How does a small helical protein hold on to a surface that mixes charged and polar side chains with patches of hydrocarbon? Burying the hydrocarbon is favorable, but any polar group that loses its water needs a new partner. That is the problem posed by our target, an FPG and IleRS zinc finger-containing protein from Actinomycetes.

Target sequence: MTDRAEVSAIANAGPDALSIGVEEFTAALAGSTARIKTVLGDQNLIAGIGNAYSDEILHTAQLSPFAPANRVDAPALLETIREVLGQAREALFDLPPAKVKAAKKRTFCVHGRAGQTCPVCGSTIAEVSYADKSLQYCPGCQTGGKKLSDRRMDRLLK

Starting binder, a 91-residue minibinder: SIEEYMRLQVLIMNMAGIYIRLKRGVGGLSGDLRREAEELLARLEERMRILKRMRRTGSVERFIRRFNRKGFEALFQELLDSPAVKAVFRQ

Backbone model:
């Protein structure tokens, strides 16, 4: 175990996405070849990004959910993370509690909207299913028109 | 309505994502593409400042009433069609 990896694991029982520094975030991404969607959901690396908002963040950044984390422009992605999460918090702040869940869902561009139209480019929103989760993305905005699959998980979940 | 407010927030979030990418990539452009990108960045920054102030003063209804939807939709379409934005996203 390297001293850096050991220190990061101990010190980072999940630094919050709204407060993590750009240098720490850049190092976390640079140290991983995993898909960026997976890294954004790893609460041991970054806390505070749920499954729905990781879809929305990647759509807003126009990044493939399958892009290797170490190839992503980390400062730009962190700015997008902060903007998406910050705007969501601001948008929901004044709503009656009974309306929050429905209103949140209606602001999603891609999450939960497989088969529907992307509001940015008009492409049909696609889905990759795995285990107990799914991800939704816009092929037009995020993958150059290419549909993504995890063939192992697609077969198991069918 | 709350629904209209949230649709406007989606538009704003998508424009912010384009802004972040354009701002980070403008240094890699030259000539007319760079000048176009810098002009778009200035317009986007002004719009973001105005929106931040509007949110601070606001109820949902006041925000909807004051939000320049046609102006924002036109700027969003201009960003989608921009050669400078396309050049940055190809980087």
């Amino acid at each position: 175990m390297t001293d850096r990896a050991e220190v990061s694991a101990i010190a980072n029982a999940g630094p919050d996405a709204l407060s993590i520094g750009v240098e720490e975030f850049t190092a976390a991404l640079a140290g991983s070849t995993a898909r960026i969607k997976t890294v954004l959901g790893d609460q041991n690396l970054i806390a505070g990004i749920g499954n729905a908002y990781s879809d929305e963040i990647l759509h807003t950044a126009q990044l493939s959910p399958f892009a290797p984390a170490n190839r992503v422009d980390a400062p730009a992605l962190l700015e997008t993370i902060r903007e998406v999460l910050g705007q969501a918090r601001e948008a929901l702040f004044d709503l009656p509690p009974a309306k929050v869940k429905a209103a949140k869902k209606r602001t999603f561009c891609v999450h939960g909207r497989a088969g529907q139209t992307c509001p940015v480019c008009g492409s049909t929103i696609a889905e990759v299913s795995y285990a107990d989760k799914s991800l939704q993305y816009c092929p037009g905005c995020q993958t150059g028109g290419k549909k993504l699959s995890d063939r192992r998980m697609d077969r198991l979940l069918k | 309505s709350i629904e209209e407010y949230m649709r406007l927030q989606v538009l704003i979030m998508n424009m912010a994502g384009i802004y972040i990418r354009l701002k980070r990539g403008v240094g890699g452009l030259s000539g007319d593409l760079r000048r176009e990108a810098e002009e778009l960045l200035a317009r986007l920054e002004e719009r973001m400042r105005i929106l931040k102030r509007m949110r601070r003063t606001g109820s949902v209804e006041r925000f909807i009433r004051r939000f320049n939807r046609k102006g924002f939709e036109a700027l969003f379409q201009e960003l989608l069609d921009s050669p400078a934005v396309k050049a940055v996203f190809r980087q």

Every structure here, like every effect on binding, comes from computation and not from experiment. The starting design has no reliably modelled position on the target, so at first we cannot say what its residues touch.

Trial 1. What does M6A do? It shortens Met6, in the binder's first helix, to a methyl group.

Prediction: The replacement is deleterious. The binder still has no dependable placement, so there are no contacts to explain the loss.

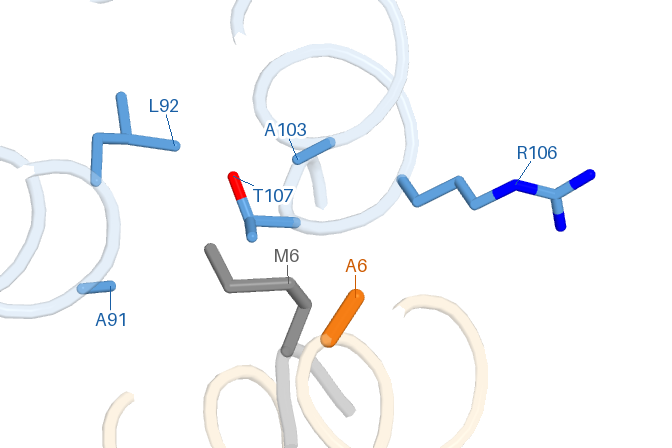
M6A near target Ala103, Arg106 and Thr107, with the old side chain in gray, the new one in orange and target residues in blue. Throughout, dashed lines are the polar contacts of just the one model drawn; the discussion ignores those that don't recur across predictions.

Trial 2. What about R24L, which trades the charged Arg24 of the same helix, with no known partner, for a hydrophobic side chain?

Prediction: This too is deleterious. The binding mode remains uncertain and offers no structural explanation.

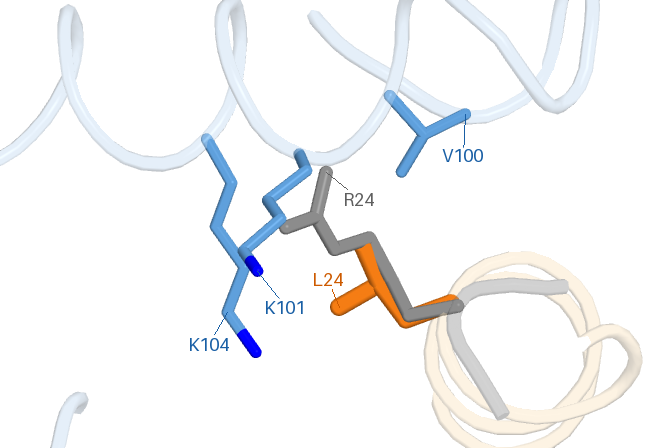
R24L near target Val100, Lys101 and Lys104, with the old binder laid onto the new pose.

Trial 3. Phe89, in the binder's fifth helix, also has no established contacts. What happens when F89Y adds a hydroxyl to its ring?

Prediction: Tyrosine destabilizes the complex. Neither version docks convincingly, so the cause is unclear, and we keep the starting design.

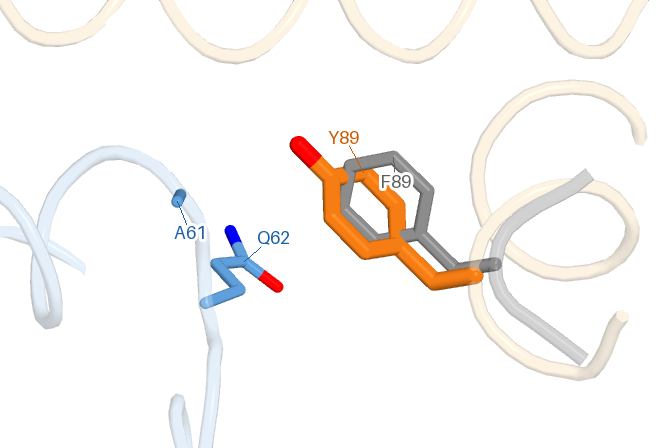
F89Y with target Ala61 and Gln62.

Trial 4. And if F89Q exchanges that same ring for a flexible, polar amide?

Prediction: Glutamine strongly stabilizes the complex, and the binder now takes up a well-defined position. Its Gln89 rests against target Gln62 and hydrogen-bonds to it through the binder's backbone. Since that bond does not use the new amide, and tyrosine did not help, the gain may come from removing an aromatic ring. F89Q is carried forward in the best design so far.

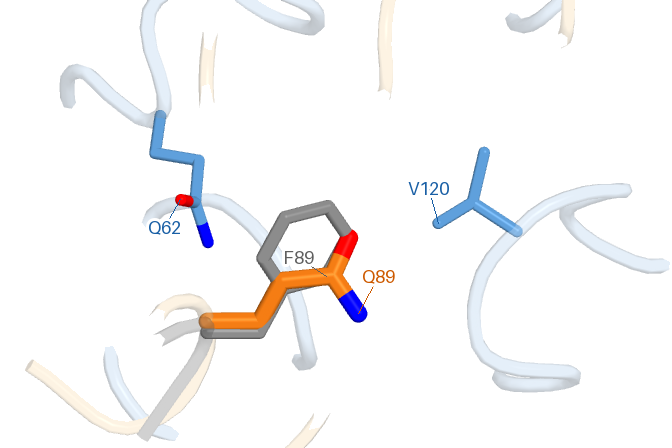
F89Q with target Gln62 and Val120, the old binder laid onto the new pose.

Trial 5. Gly58 lies in a binder loop and only grazes target Asp94. What follows if G58V gives it a branched side chain?

Prediction: The effect is strongly deleterious, and the defined binding mode disappears. Glycine allows backbone angles that valine resists, so the loop may need that freedom.

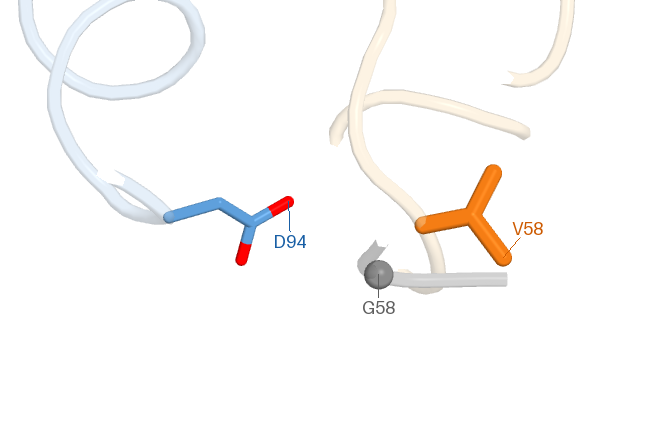
G58V near target Asp94, with the variant laid onto the earlier design's pose.

Trial 6. Ala16, in the binder's first helix, sits against target Gln87. How does the larger side chain of A16L fare?

Prediction: It is beneficial. Leu16 reaches target Glu83 as well as Gln87, probably covering the hydrocarbon stems of these polar residues. Elsewhere, binder Gln9 gains a hydrogen bond to Gln87, binder Ile12 meets that same residue, and binder Arg24 bonds to the backbone of target Ala76, while binder Met13 leaves target Ala88. A16L joins F89Q in the best design so far.

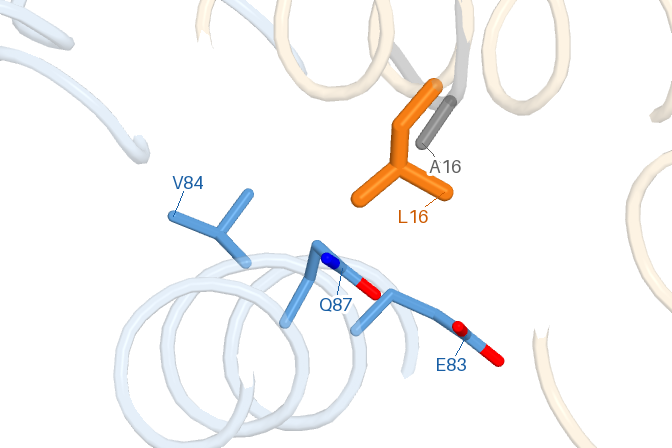
A16L with target Glu83, Val84 and Gln87.

Trial 7. Arg55, in a binder loop, leans on target Glu90. What comes of removing its charge with R55Q?

Prediction: The replacement is neutral. Gln55 still touches Glu90, and the neighboring binder Arg56 now does too, which may compensate. We retain Arg55.

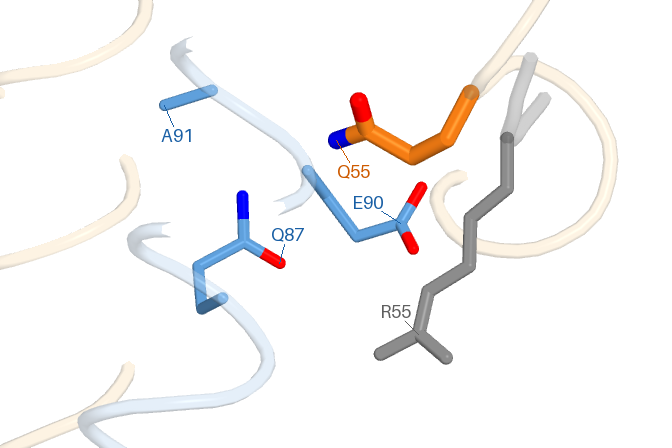
R55Q with target Gln87, Glu90 and Ala91.

Trial 8. Gln9, in the binder's first helix, hydrogen-bonds to target Gln87 and lies against target Ala91. What does the shorter, acidic side chain of Q9D do?

Prediction: Aspartate greatly destabilizes the complex, leaving no trustworthy placement. It probably cannot reproduce the reach and hydrogen bonding of glutamine, and its charge would be costly to bury.

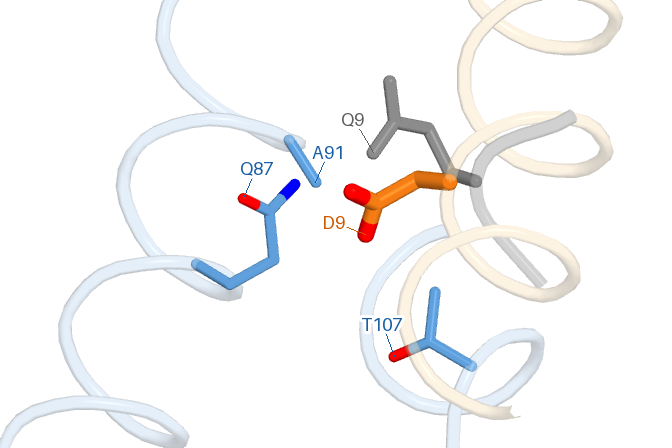
Q9D near target Gln87, Ala91 and Thr107, with the variant laid onto the earlier design's pose.

Trial 9. Asn14, on the same binder helix, contacts target Pro119. What happens when N14F puts an aromatic ring there?

Prediction: The result is strongly deleterious. Phe14 touches target Cys109 as well as Pro119, and binder Ile20 gains target Thr80, but binder Ile18 loses target Val120. The ring may shift the helix, so more contact at one position need not mean a better interface.

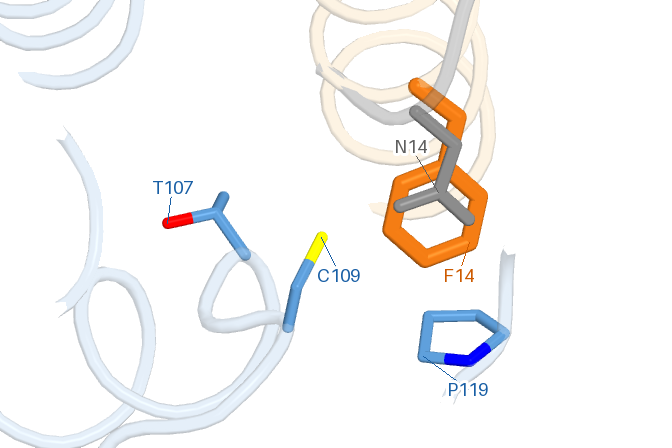
N14F with target Thr107, Cys109 and Pro119.

Trial 10. Binder Arg24 now lies against target Ala76 and hydrogen-bonds to both its backbone and target Thr80. What is the effect of trimming it with R24A?

Prediction: The complex is greatly destabilized, and the binder's position becomes uncertain. Alanine, like the leucine tried earlier, has no side-chain hydrogen-bond donors, which suggests that this end of the helix needs a long polar anchor.

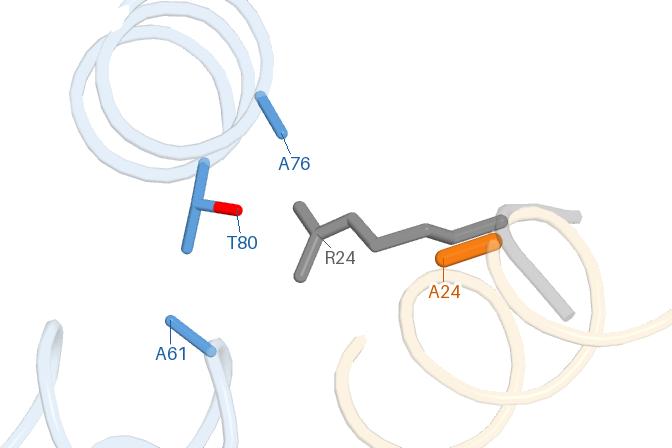
R24A near target Ala61, Ala76 and Thr80, with the variant laid onto the earlier design's pose.

Trial 11. Binder Met6 now rests on target Ala103. What if M6K substitutes a similarly long chain with a positive tip?

Prediction: Lysine is strongly deleterious, although it still touches Ala103. Binder Ile2 loses target Pro96, binder Arg24 moves from target Ala76 to Ala61, and binder Arg21 gains a hydrogen bond to target His59. Taken with M6A, this suggests a need for both length and hydrophobicity, perhaps because target Arg106 nearby disfavors another positive charge.

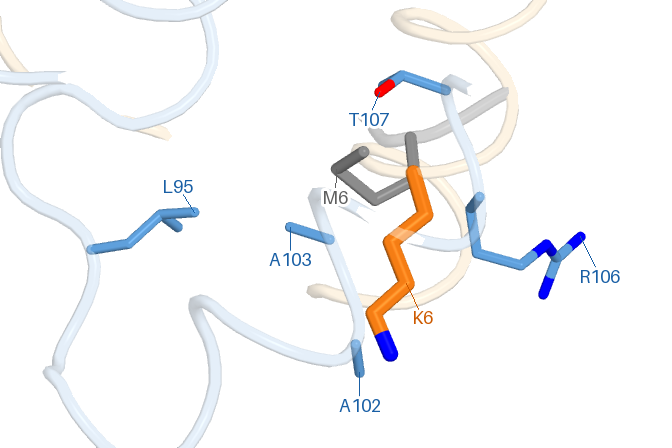
M6K with target Leu95, Ala103 and Arg106.

Trial 12. One helical turn along, binder Val10 nestles against target Arg106 and Thr107. How much changes when V10A removes two methyl groups?

Prediction: The replacement destabilizes the complex by a large margin. Ala10 hardly reaches either residue, so valine's branches probably fill a space that alanine leaves open.

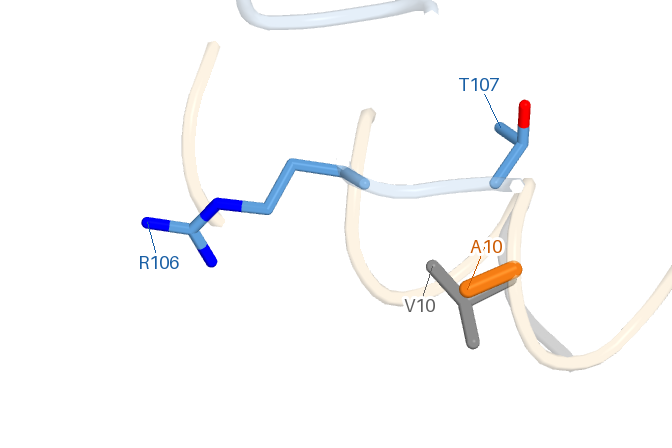
V10A with target Arg106 and Thr107.

Trial 13. Arg21, in the binder's first helix, hydrogen-bonds to the backbone of target His59 and Thr60 and contacts target Gln62 and Cys141. What does the imidazole of R21H make of this spot?

Prediction: Histidine is strongly deleterious, and no dependable binding mode remains. Arginine can donate to several backbone carbonyls at once, which a shorter, mostly uncharged ring probably cannot match.

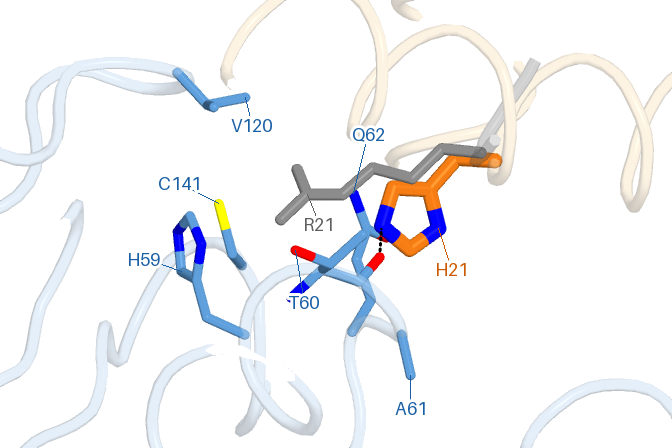
R21H with target His59, Thr60, Gln62 and Cys141.

Trial 14. Ile18, on that binder helix, meets target Val120. What happens when I18W enlarges this hydrophobic side chain?

Prediction: Tryptophan greatly destabilizes the complex. It keeps the Val120 contact, but binder Asn14 loses target Pro119, binder Leu16 loses target Gln87, and binder Ile20 slides from target Glu83 to Thr80. The bulky ring seems to push the helix out of place.

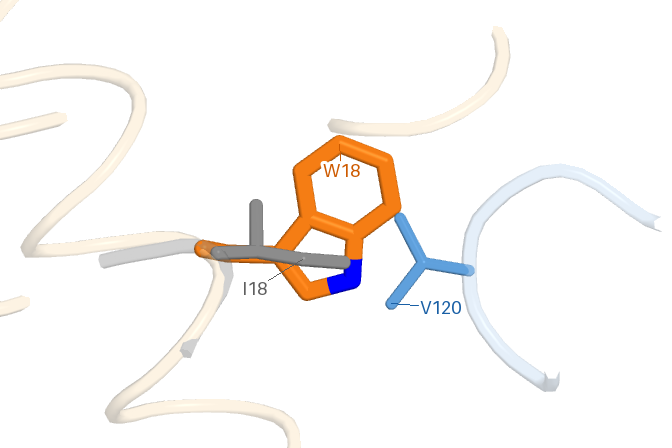
I18W with target Val120.

Trial 15. Return to binder Gln9, with its hydrogen bond to target Gln87 and its contact with target Ala91. How does Q9L, uncharged and nonpolar, compare?

Prediction: It is strongly deleterious, and the binder again has no settled position. Neither leucine nor aspartate offers an amide, so that group's pairing with Gln87 is a likely requirement.

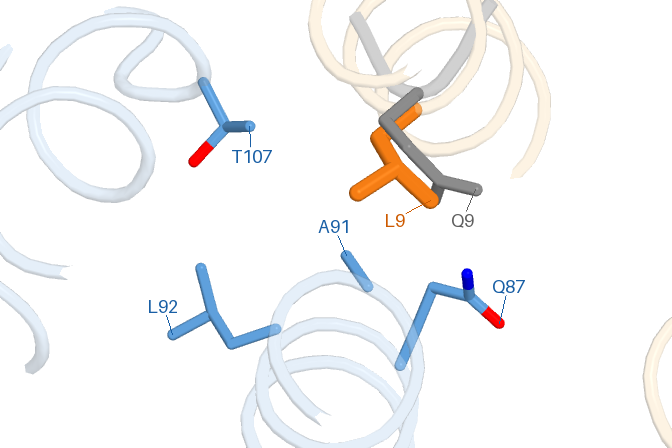
Q9L near target Gln87, Ala91 and Thr107, with the variant laid onto the earlier design's pose.

Trial 16. Arg7, in the binder's first helix, lies close to the like charge of target Arg106. What follows when R7Y substitutes an uncharged aromatic?

Prediction: The complex is greatly destabilized and loses its defined arrangement. The contacts do not explain this, since removing a repulsion would ordinarily help.

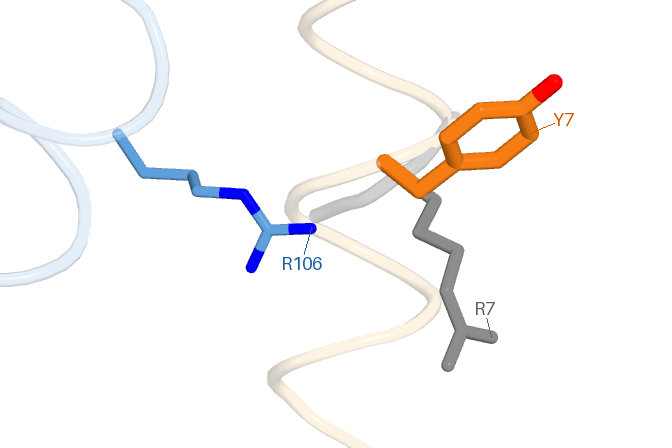
R7Y near target Arg106, with the variant laid onto the earlier design's pose.

Trial 17. Gly17, within the binder's first helix, just brushes target Thr60. What does the branched hydrocarbon of G17I do here?

Prediction: It is beneficial. Ile17 fits against target His59, Thr60, Cys109 and Val120, apparently filling a hollow that glycine left empty, and it may also steady the helix. Farther away, binder Arg55 gains a salt bridge to target Glu90. G17I is carried forward in the best design so far.

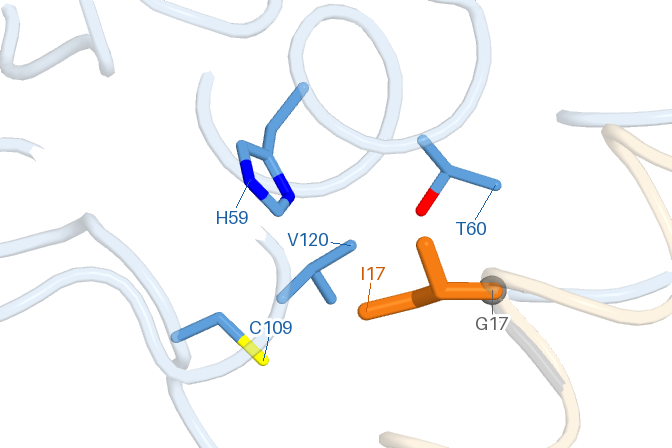
G17I with target His59, Thr60, Cys109 and Val120.

Trial 18. Arg56, in a binder loop, forms a salt bridge with target Glu90, touches target Phe93 and sits near the like charge of target Arg89. What changes with R56K?

Prediction: The replacement is neutral. Lys56 makes no lasting target contact, binder Arg55 swaps its Glu90 salt bridge for a hydrogen bond to target Gln87, and binder Met6 and Ile12 lose target Arg106 and Gln87, respectively. These exposed salt bridges may be worth little, or relief from the repulsion may offset their loss. Arg56 stays.

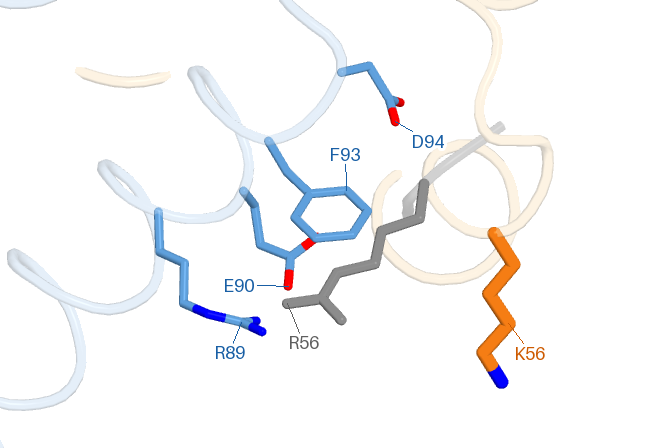
R56K with target Arg89, Glu90 and Phe93.

The best design overall carries F89Q, A16L and G17I. Its interface is modelled with confidence, and it is predicted to bind far better than the start.

Final sequence: SIEEYMRLQVLIMNMLIIYIRLKRGVGGLSGDLRREAEELLARLEERMRILKRMRRTGSVERFIRRFNRKGFEALFQELLDSPAVKAVQRQ

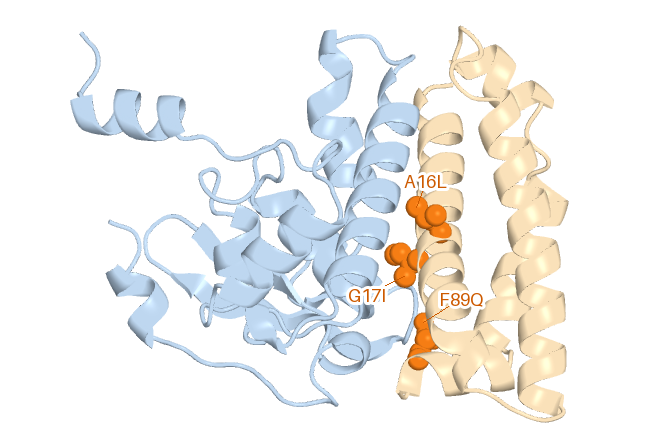
The whole final complex, with the target in pale blue, the binder in pale orange and the side chains that differ from the start as orange spheres.

So what does this target want? The predictions favor a binder whose first helix carries most of the interface, with closely fitted hydrophobic side chains: Met6 on target Ala103 and Arg106, Val10 on Arg106, Leu16 along Glu83 and Gln87, Ile17 among His59, Thr60, Cys109 and Val120, and Ile18 on Val120.

They also favor specific polar partners on that helix: Gln9 for target Gln87, Arg21 for the backbone of target His59 and Thr60, and Arg24, which in the final model bonds to target Gln62 and the backbone of Ala61. Outside the helix, binder position 89 does better with glutamine than with either aromatic tried, while loop positions 55 and 56 each tolerate a mild polar replacement.

The predictions argue against large rings at binder positions 14 and 18, shrinking positions 6 or 10, a positive charge at 6, giving up the hydrogen-bonding groups at 9, 21 or 24, and putting tyrosine at 7 or valine in place of Gly58. Added bulk is favored where the helix seems to leave room for it, at 16 and 17.